The target was pEK499-p136, a HEPN domain-containing protein from Labilibaculum filiforme; the sequence used may represent a single domain of it.

Target sequence: MQHDFEDHEIKFHTHQLYYNSIFISLYSFLEKKMNQLCKLAEKENILKLNDLNGNGVIKYYNYITKVLLIDLNTVEDEWELIKKYNKLRNQLVHSPVNTIDNKNSNLITIFKSIANLNYKERENSFTFEIADKQLLLDFKKAINSFLHEVFYERIKH

Starting minibinder, 92 residues: MSLEELFDILERLFELFLKDLESDDSEELFKRFAKHSPHAKGVFVLLFLFFSFFDEAEKGDDPEEAKALFASALDEELLKDLVEFMAMLVDD

The two are predicted to dock like this:
Amino acid sequence: MQHDFEDHEIKFHTHQLYYNSIFISLYSFLEKKMNQLCKLAEKENILKLNDLNGNGVIKYYNYITKVLLIDLNTVEDEWELIKKYNKLRNQLVHSPVNTIDNKNSNLITIFKSIANLNYKERENSFTFEIADKQLLLDFKKAINSFLHEVFYERIKH
Amino acid sequence: MSLEELFDILERLFELFLKDLESDDSEELFKRFAKHSPHAKGVFVLLFLFFSFFDEAEKGDDPEEAKALFASALDEELLKDLVEFMAMLVDD
């Protein structure tokens, strides 16, 4: 009984860390691929990445669509999901307790809209966790479709 | 072990776990790894830290600072956990 209880606590905590690690790894892969495309295209362009405001996947998307003029309408749904996951990634990295201040109503609304993200809303806090692997599988599918379209359209140009 | 070799291993682990999530046998690699739960926790901390620092390396003008930050989070216990996990995979 005592041993079984301790094993359950360890496996549950480890399972959360496992899902968070996979999520961050997926995000890092996406960001790296978008950065690599932008860096390569930058060599043949007057406008550089550093001429744009912002950072990360949002900045790279803006460079791809507004500087390189690549049309990504066919993966608009995937991009909308990636933008939500950008917010989730930022909270996972910067918030050690997976908690959002209740006053941040815009961020809470975004998190409530993420399919398969578990959350608890209390009087003074909003907590969240990745508890369903389907979130990770959806993210992988979105990344693959998005990057396939980005690189396909880049090659045609 | 060099940092480059460690990074290659961590990327391969990511791919293995991602395939494990896609399998019909729902997370069998994770379940085997959870039997070694003290070591599993250390490996997943290492994965999280490694991929979390990618954004800093891409933004930063000093890749050696990013490596130093990652190295400061790395310790012998985490490396031991990684080695024991890799050995577990070979046994099958």
């Amino acid at each position: 009984m005592q041993h079984d209880f301790e094993d359950h606590e360890i496996k549950f905590h480890t399972h959360q860390l496992y899902y968070n690690s996979i999520f961050i790894s997926l995000y890092s892969f996406l960001e790296k691929k978008m950065n690599q495309l932008c860096k390569l295209a930058e060599k043949e362009n007057i406008l550089k990445l550093n001429d744009l405001n912002g950072n990360g996947v949002i900045k790279y998307y803006n460079y791809i669509t507004k500087v390189l003029l690549i049309d990504l309408n066919t993966v608009e749904d995937e991009w909308e999901l990636i933008k939500k996951y950008n917010k989730l990634r930022n909270q996972l990295v910067h918030s050690p307790v997976n908690t959002i201040d209740n006053k941040n109503s815009n961020l809470i609304t975004i998190f409530k809209s993420i399919a398969n993200l578990n959350y608890k809303e209390r009087e003074n806090s909003f907590t969240f966790e990745i508890a369903d692997k389907q979130l990770l599988l959806d993210f992988k599918k979105a990344i693959n479709s998005f990057l396939h379209e980005v690189f396909y359209e880049r090659i045609k140009h | 072990m060099s940092l480059e070799e460690l990074f290659d291993i961590l990327e391969r682990l990511f791919e293995l776990f991602l395939k494990d999530l896609e399998s019909d046998d729902s997370e069998e690699l994770f379940k085997r790894f959870a039997k070694h739960s003290p070591h599993a926790k250390g490996v997943f901390v290492l994965l999280f830290l490694f991929f979390s620092f990618f954004d800093e390396a891409e933004k930063g003008d000093d890749p050696e600072e990013a490596k130093a930050l990652f190295a400061s989070a790395l310790d012998e216990e985490l490396l031991k956990d990684l080695v024991e996990f890799m050995a577990m995979l070979v046994d099958d």

The site was mostly helical. It included a largely nonpolar stretch around target Leu17, Tyr18, Ile22 and Leu26, a polar stretch from Ser25 and Ser28 to Glu31 and Lys32, and Lys133 and Lys140 to one side. The binder met it with its first three helices and a loop. All structures and binding outcomes described here were predicted computationally, not measured. Each design was made from the best one so far, called the parent, and compared with it.

The first design, p.Leu18His/p.Phe44Trp, ranked far worse and gave no reliable pose. In the parent, Leu18 of helix 1 lay against target Leu26 and Lys140, and Phe44 of helix 3 against target Thr14, Leu17 and Tyr18. Histidine may have been too polar for the first position, or tryptophan too bulky for the second.

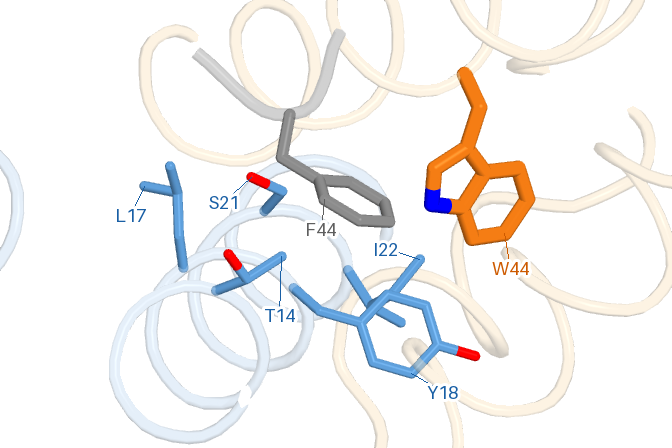
The p.Phe44Trp edit overlaid on the parent's pose near target Leu17, Tyr18 and Ser21, with the old side chain gray, the new one orange and target residues blue. Dashes in these pictures mark polar contacts in a single prediction; the description keeps to bonds found in a majority of the models.

The design p.Leu18Ile/p.Phe30Tyr was favored by the calculation and became the parent. Ile18 preserved the packing on target Leu26 and Lys140. In helix 2, Tyr30 gave up contact with target Thr14 but stayed against His15 and Tyr18 and formed a hydrogen bond to the His15 backbone. Adding a hydroxyl while keeping the ring plausibly helped, although neither edit was tested alone.

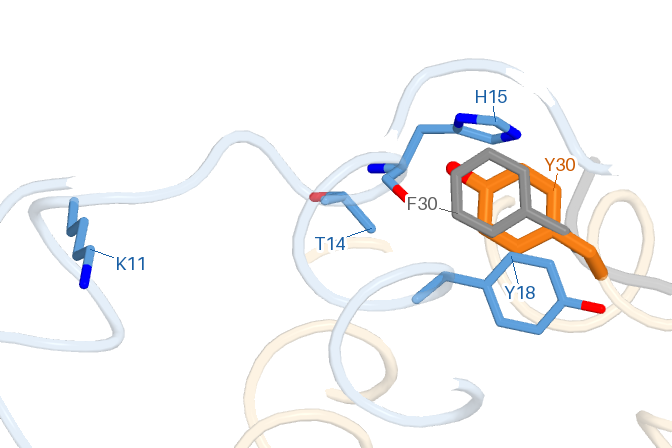
The p.Phe30Tyr edit beside target Thr14, His15 and Tyr18.

Next, p.Lys41Ser/p.Phe51Asn, both in helix 3, was superior by the score and was carried forward. Lys41 had reached target Leu17 and Glu9, hydrogen bonding to the latter's backbone; the short Ser41 rested on Thr14 instead. Asn51 retained the phenylalanine's contacts with target Ile24, Ser25 and Ser28 and added hydrogen bonds to both serines. An amide can satisfy hydroxyl groups that a phenyl ring merely covers, which may explain part of the gain.

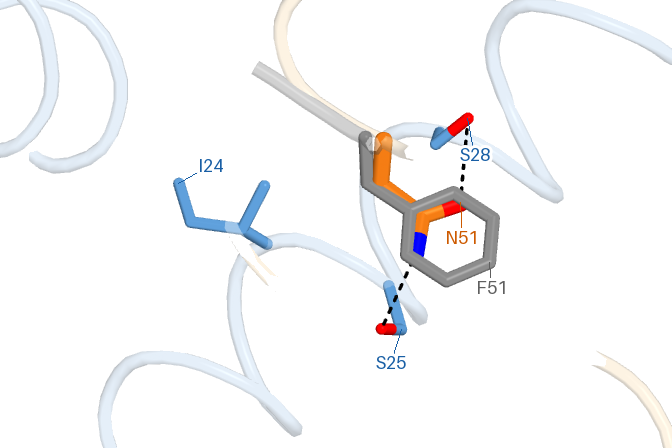
The p.Phe51Asn edit with target Ile24, Ser25 and Ser28.

The combination p.Phe17Met/p.Leu21Glu/p.Phe44Leu was predicted to be severely damaging, and the binder could not be placed with confidence. Phe17 and Leu21 of helix 1 had both covered target Tyr18 and Ile22, and Phe44 also touched Tyr18. Removing two rings and introducing a charge probably disrupted this shared nonpolar cluster.

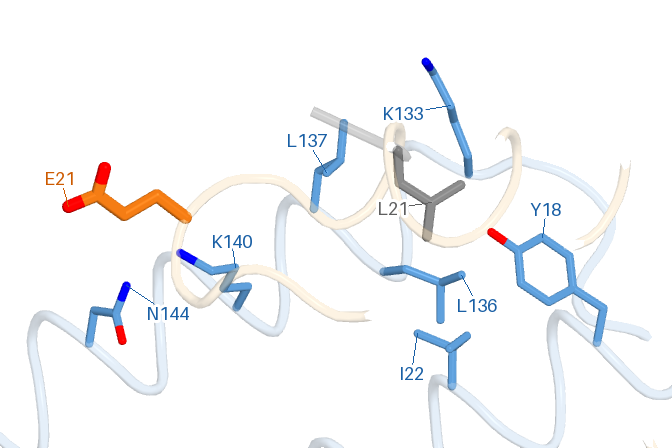
The p.Leu21Glu edit overlaid on the parent's pose near target Tyr18, Ile22 and Lys133.

With p.Phe48Ser/p.Glu58Gln, the ranking was essentially unchanged, and the parent was kept. Phe48 in helix 3 had contacted target Asn20, Ser21, Ile24, Leu92 and Val93, whereas serine only grazed the first three. Gln58 lost the glutamate's hydrogen bond to target Asn35, and binder Ser52 lost its backbone bond to target Arg89. These contacts apparently contributed less than their extent suggested.

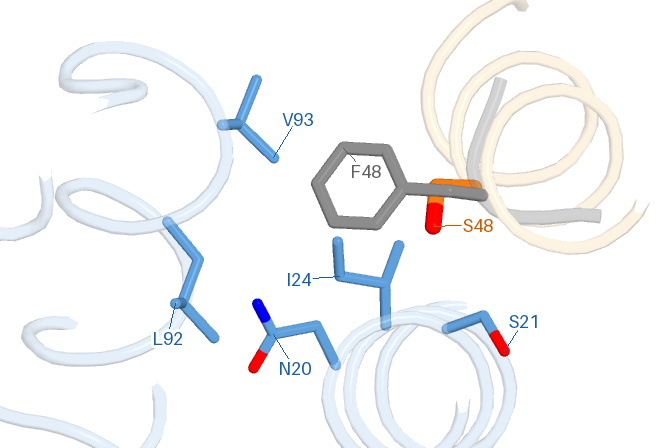
The p.Phe48Ser edit with target Asn20, Ser21, Ile24, Leu92 and Val93.

The design p.Ile18Lys/p.Tyr30His/p.Phe44Asn was strongly disfavored and had no dependable pose. Lysine put a positive charge where Ile18 had touched target Ile22, Leu26 and Lys140. Histidine was probably too short to reproduce the bond from Tyr30 to the target His15 backbone, and asparagine offered little of Phe44's nonpolar surface. Any of these could have been responsible.

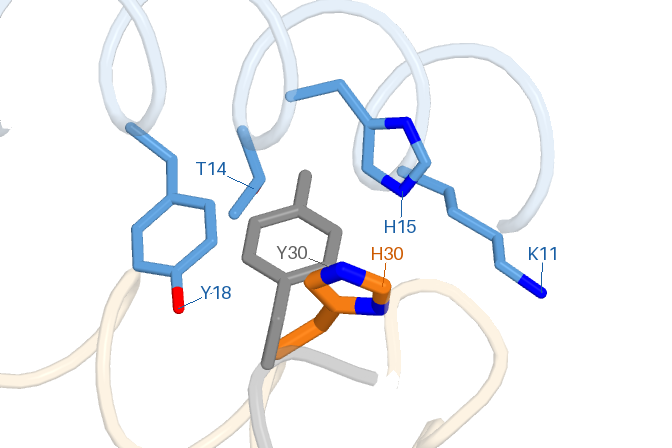
The p.Tyr30His edit near target Thr14, His15 and Tyr18.

For p.Ser23Gln/p.Tyr30Leu/p.Phe48Met, the calculation gave a much worse ranking. Loop residue 23 only brushed target Lys133 before and after. Leu30 kept contact with target Tyr18 but lost both the packing and the hydrogen bond at His15, while Met48 no longer reached target Leu92 or Val93. Because a design with serine at 48 had been tolerated, suspicion fell mainly on the loss of Tyr30.

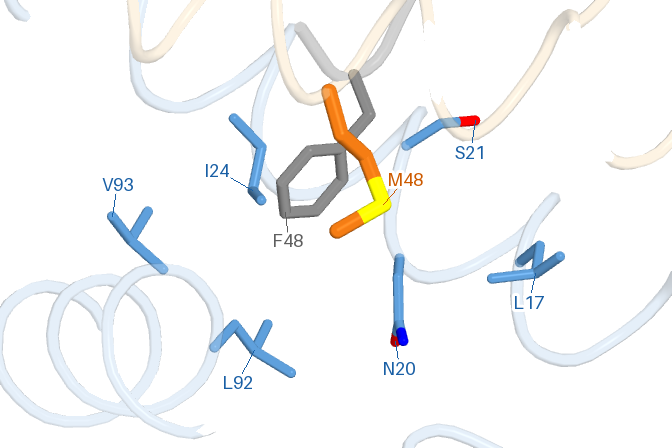
The p.Phe48Met edit among target Asn20, Ser21, Ile24, Leu92 and Val93.

The pair p.Glu22Val/p.Phe44Asp was far inferior by the score, with no trustworthy model of the complex. Valine could not continue the salt bridge from Glu22 of helix 1 to target Lys140. Aspartate brought a carboxylate to the position facing target Leu17 and Tyr18, where shedding its water would probably be costly.

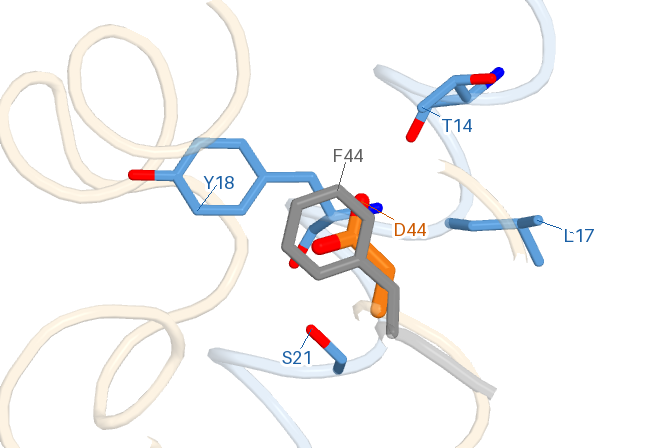
The p.Phe44Asp edit overlaid on the parent's pose beside target Thr14, Leu17, Tyr18 and Ser21.

The design p.Phe48Ser/p.Asp55Ser/p.Lys59Asn, all in helix 3, was predicted to be advantageous and became the parent. Asp55 had formed a salt bridge with target Arg89 but sat close to the like charge of target Glu31. Ser55 gave up the bridge and hydrogen bonded to Glu31. Asn59 kept the lysine's contact with target Asn55 and added hydrogen bonds to Glu31 and the Gly56 backbone. Ser48 again made little contact, so the gain probably came from replacing repulsion with neutral hydrogen bonding around Glu31.

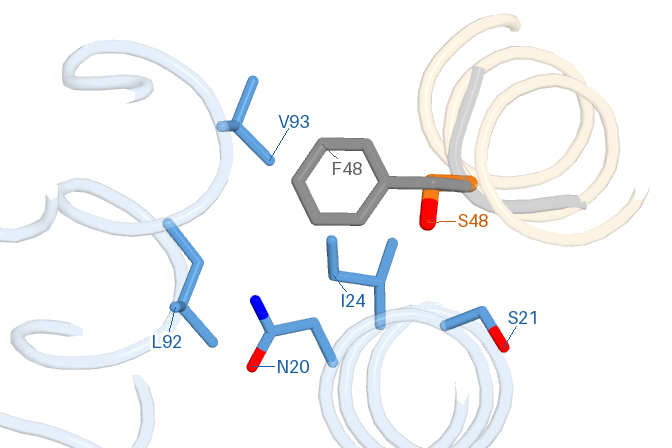
The p.Phe48Ser edit facing target Asn20, Ser21, Ile24, Leu92 and Val93.

The edits p.Leu21Ile/p.Phe44Leu/p.Leu47Val together ranked far worse. Ile21 left target Tyr18 for Leu136 and Leu137, though its backbone still bonded to Lys133. Leu44 held target Leu17 and Tyr18 but lost Thr14, and Val47 stayed on target Ser21. New polar contacts elsewhere, including a salt bridge from binder Glu56 to target Arg89, did not compensate. Even conservative replacements seemed to loosen the fit around Tyr18.

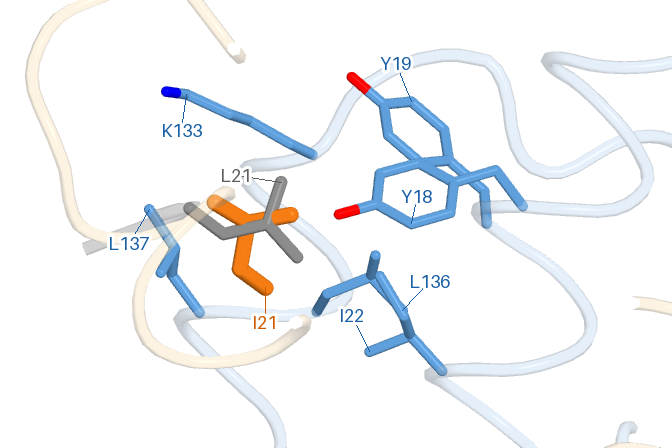
The p.Leu21Ile edit with target Tyr18, Ile22, Lys133, Leu136 and Leu137.

The calculation strongly disfavored p.Phe44Ser/p.Asn59Gln. Ser44 touched target Tyr18 and made a backbone hydrogen bond to Ser21, but lost Thr14 and Leu17. The longer Gln59 still bonded to target Glu31 but lost the loop residues Asn55 and Gly56. Binder Phe14 and Phe17 also came away from target Ile22, suggesting that the disturbance had spread.

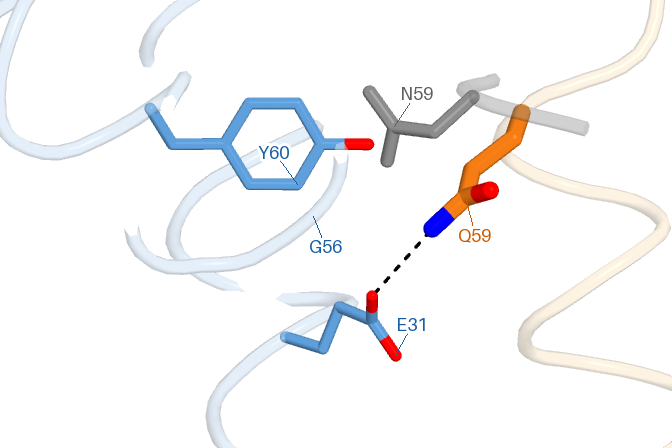
The p.Asn59Gln edit near target Glu31, Gly56 and Tyr60, with the parent overlaid on the new pose.

The design p.His36Arg/p.Ser52Thr was predicted to be tolerated, ranking level with the parent, which was retained. Position 36 in helix 2 made no lasting target contact with either residue. In helix 3, Thr52 settled against target Val93, which serine had only skimmed, but binder Phe54 lost target Glu31 and Asn35. The gain and losses may have canceled.

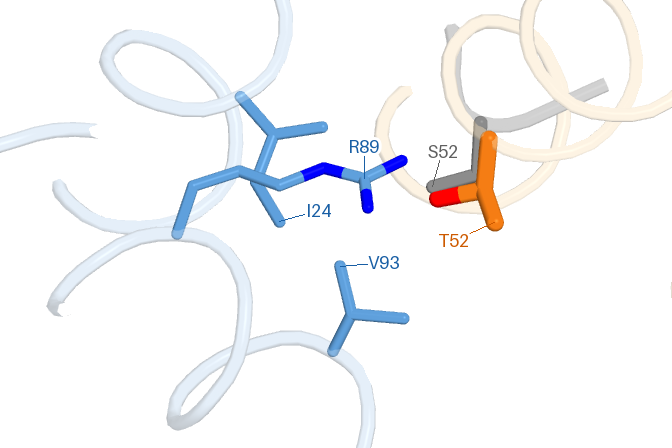
The p.Ser52Thr edit beside target Ile24, Arg89 and Val93.

A large drop in rank followed p.Ile18Met/p.Glu27Asp/p.Phe44Gln, and the pose was left uncertain. Loop residue Glu27 had hydrogen bonded to target His15 and Tyr19, and the shorter aspartate may not have reached them. Met18 remained nonpolar, but Gln44 removed the ring from target Leu17 and Tyr18, so the cause could not be isolated.

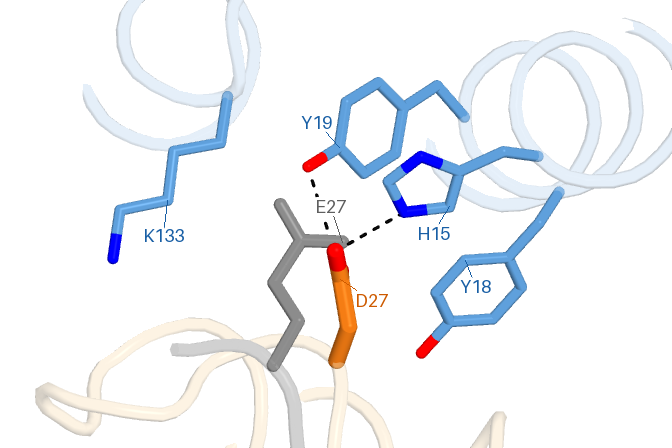
The p.Glu27Asp edit near target His15, Tyr18 and Tyr19.

The design p.Phe17Leu/p.Leu78Ile was neither favored nor disfavored and was not adopted. Leu17 of the binder kept target Ile22 but lost Tyr18, which gained a contact from binder Glu27. Position 78, in helix 5, had no steady contact before or after. A smaller nonpolar side chain therefore seemed sufficient at binder position 17.

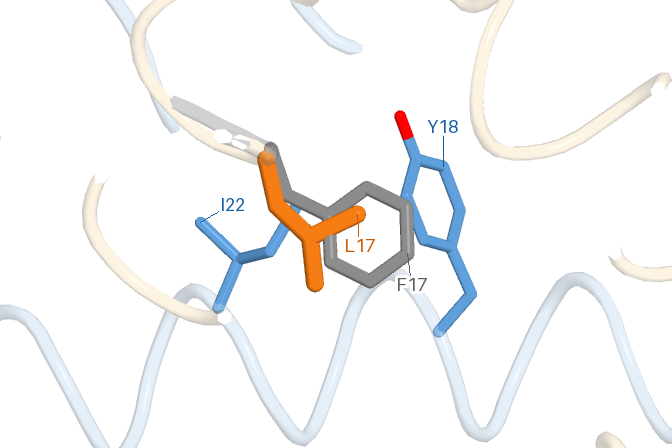
The p.Phe17Leu edit against target Tyr18 and Ile22.

The pair p.Ala40Gly/p.Phe54Glu, in helix 3, was inferior by the score. Gly40 lost the alanine's faint contact with target Thr14. Phe54 had lain across target Glu31, Lys32 and Asn35, while glutamate made only a salt bridge to Lys32, and binder Asn59 lost its bond to Glu31. The ion pair may have been worth less than the ring's packing, and glycine may also have weakened the helix.

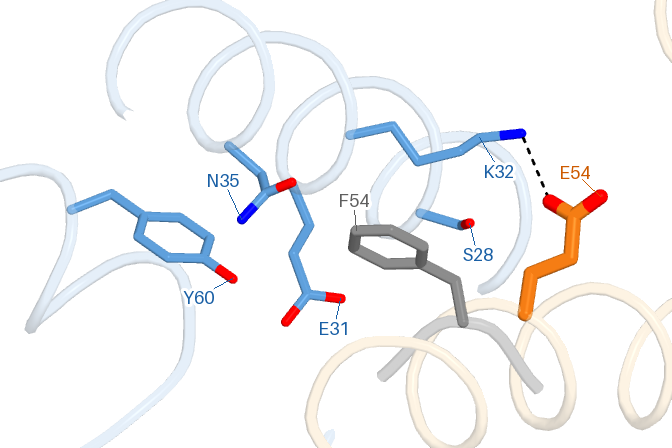
The p.Phe54Glu edit with target Glu31, Lys32 and Asn35.

With p.Phe17Leu/p.Lys67Glu, the design ranked about the same, and the parent stayed. This time binder Leu17 touched both target Tyr18 and Ile22. The charge reversal in helix 4 involved no persistent target contact. The result supported the inference that position 17 did not require a ring.

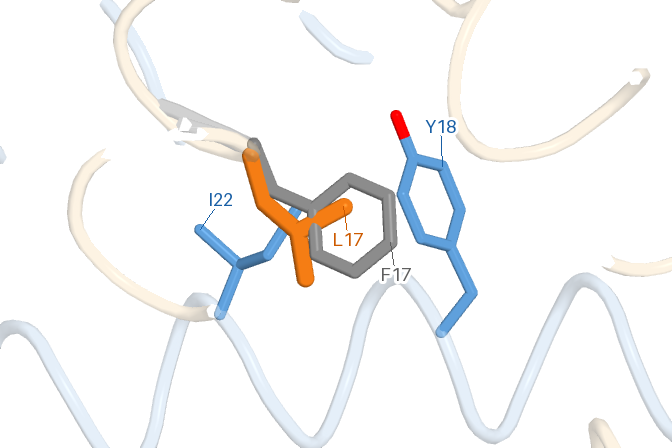
The p.Phe17Leu edit alongside target Tyr18 and Ile22.

The loop edits p.Asp25Gly/p.Glu27Leu were predicted to be highly damaging and yielded no convincing pose. Asp25 had no stable target contact, whereas Glu27 had made hydrogen bonds to target His15 and Tyr19 that a leucine side chain cannot form. Their loss was the likelier cause, although glycine could also have made the loop too flexible.

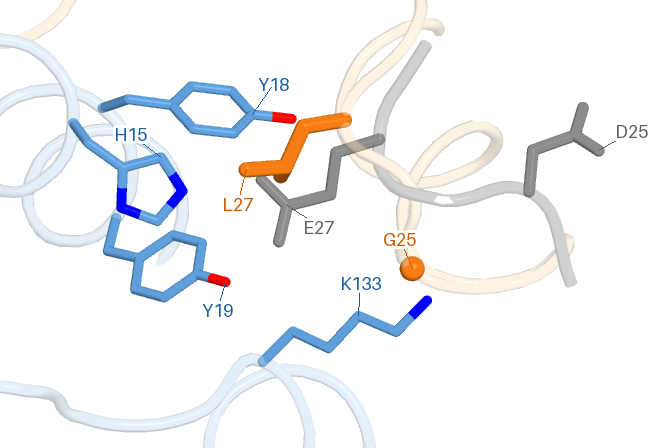
The p.Asp25Gly/p.Glu27Leu edits overlaid on the parent's pose near target His15, Tyr18, Tyr19 and Lys133.

The design p.Phe44Arg/p.Glu56Lys ranked much worse, and the binder shifted on the target. Arg44 retained target Leu17 but lost Thr14 and Tyr18, while Lys56 lost the glutamate's slight contact with target His94. Binder Phe17, Ser41 and Val45 also lost packing. A long, charged side chain at 44 probably could not seat helix 3 as the ring had.

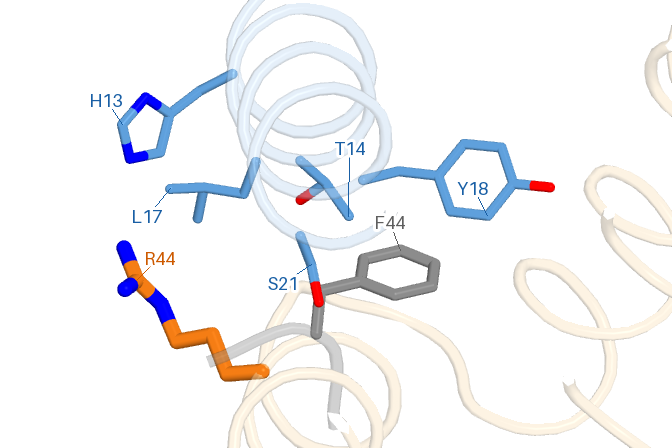
The p.Phe44Arg edit with target Thr14, Leu17, Tyr18 and Ser21.

The best design overall carried p.Leu18Ile/p.Phe30Tyr/p.Lys41Ser/p.Phe48Ser/p.Phe51Asn/p.Asp55Ser/p.Lys59Asn. It ranked far better than the starting binder, and its interface was predicted with confidence.

Final sequence: MSLEELFDILERLFELFIKDLESDDSEELYKRFAKHSPHASGVFVLLSLFNSFFSEAENGDDPEEAKALFASALDEELLKDLVEFMAMLVDD

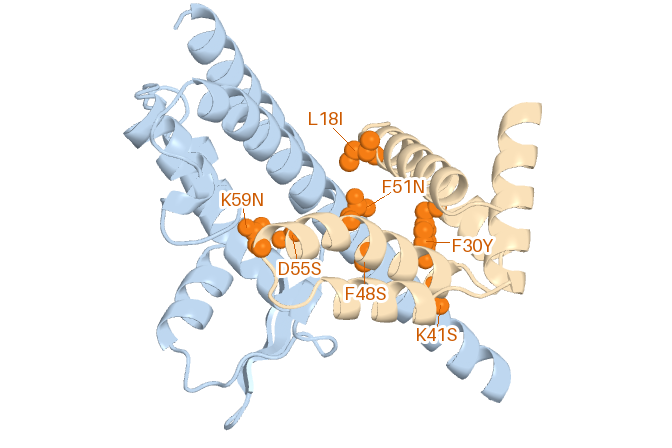
The whole final complex, with the target pale blue, the binder pale orange and side chains that differ from the start as orange spheres.

For this target, the predictions favored a nonpolar core bordered by well-matched polar groups. The core comprised binder Phe14, Phe17, Ile18, Leu21 and Phe44, over target Leu17, Tyr18, Ile22 and Leu26. Every design that replaced Phe44 ranked far worse, although each also carried other edits. Leucine was tolerated at binder position 17, and position 48 did not need a large side chain.

At one border, the calculations favored Tyr30 and Glu27 for hydrogen bonds to target His15 and Tyr19, with Glu22 retained opposite target Lys140. Along helix 3, the preferred designs had a small Ser41 and neutral hydrogen-bonding residues: Asn51 for target Ser25 and Ser28, and Ser55 and Asn59 for target Glu31, with the ring of Phe54 kept beside them. The predictions argued against polar or charged residues in the core, against removing the hydrogen-bonding groups at binder positions 27 and 30, and against placing an acidic side chain next to target Glu31.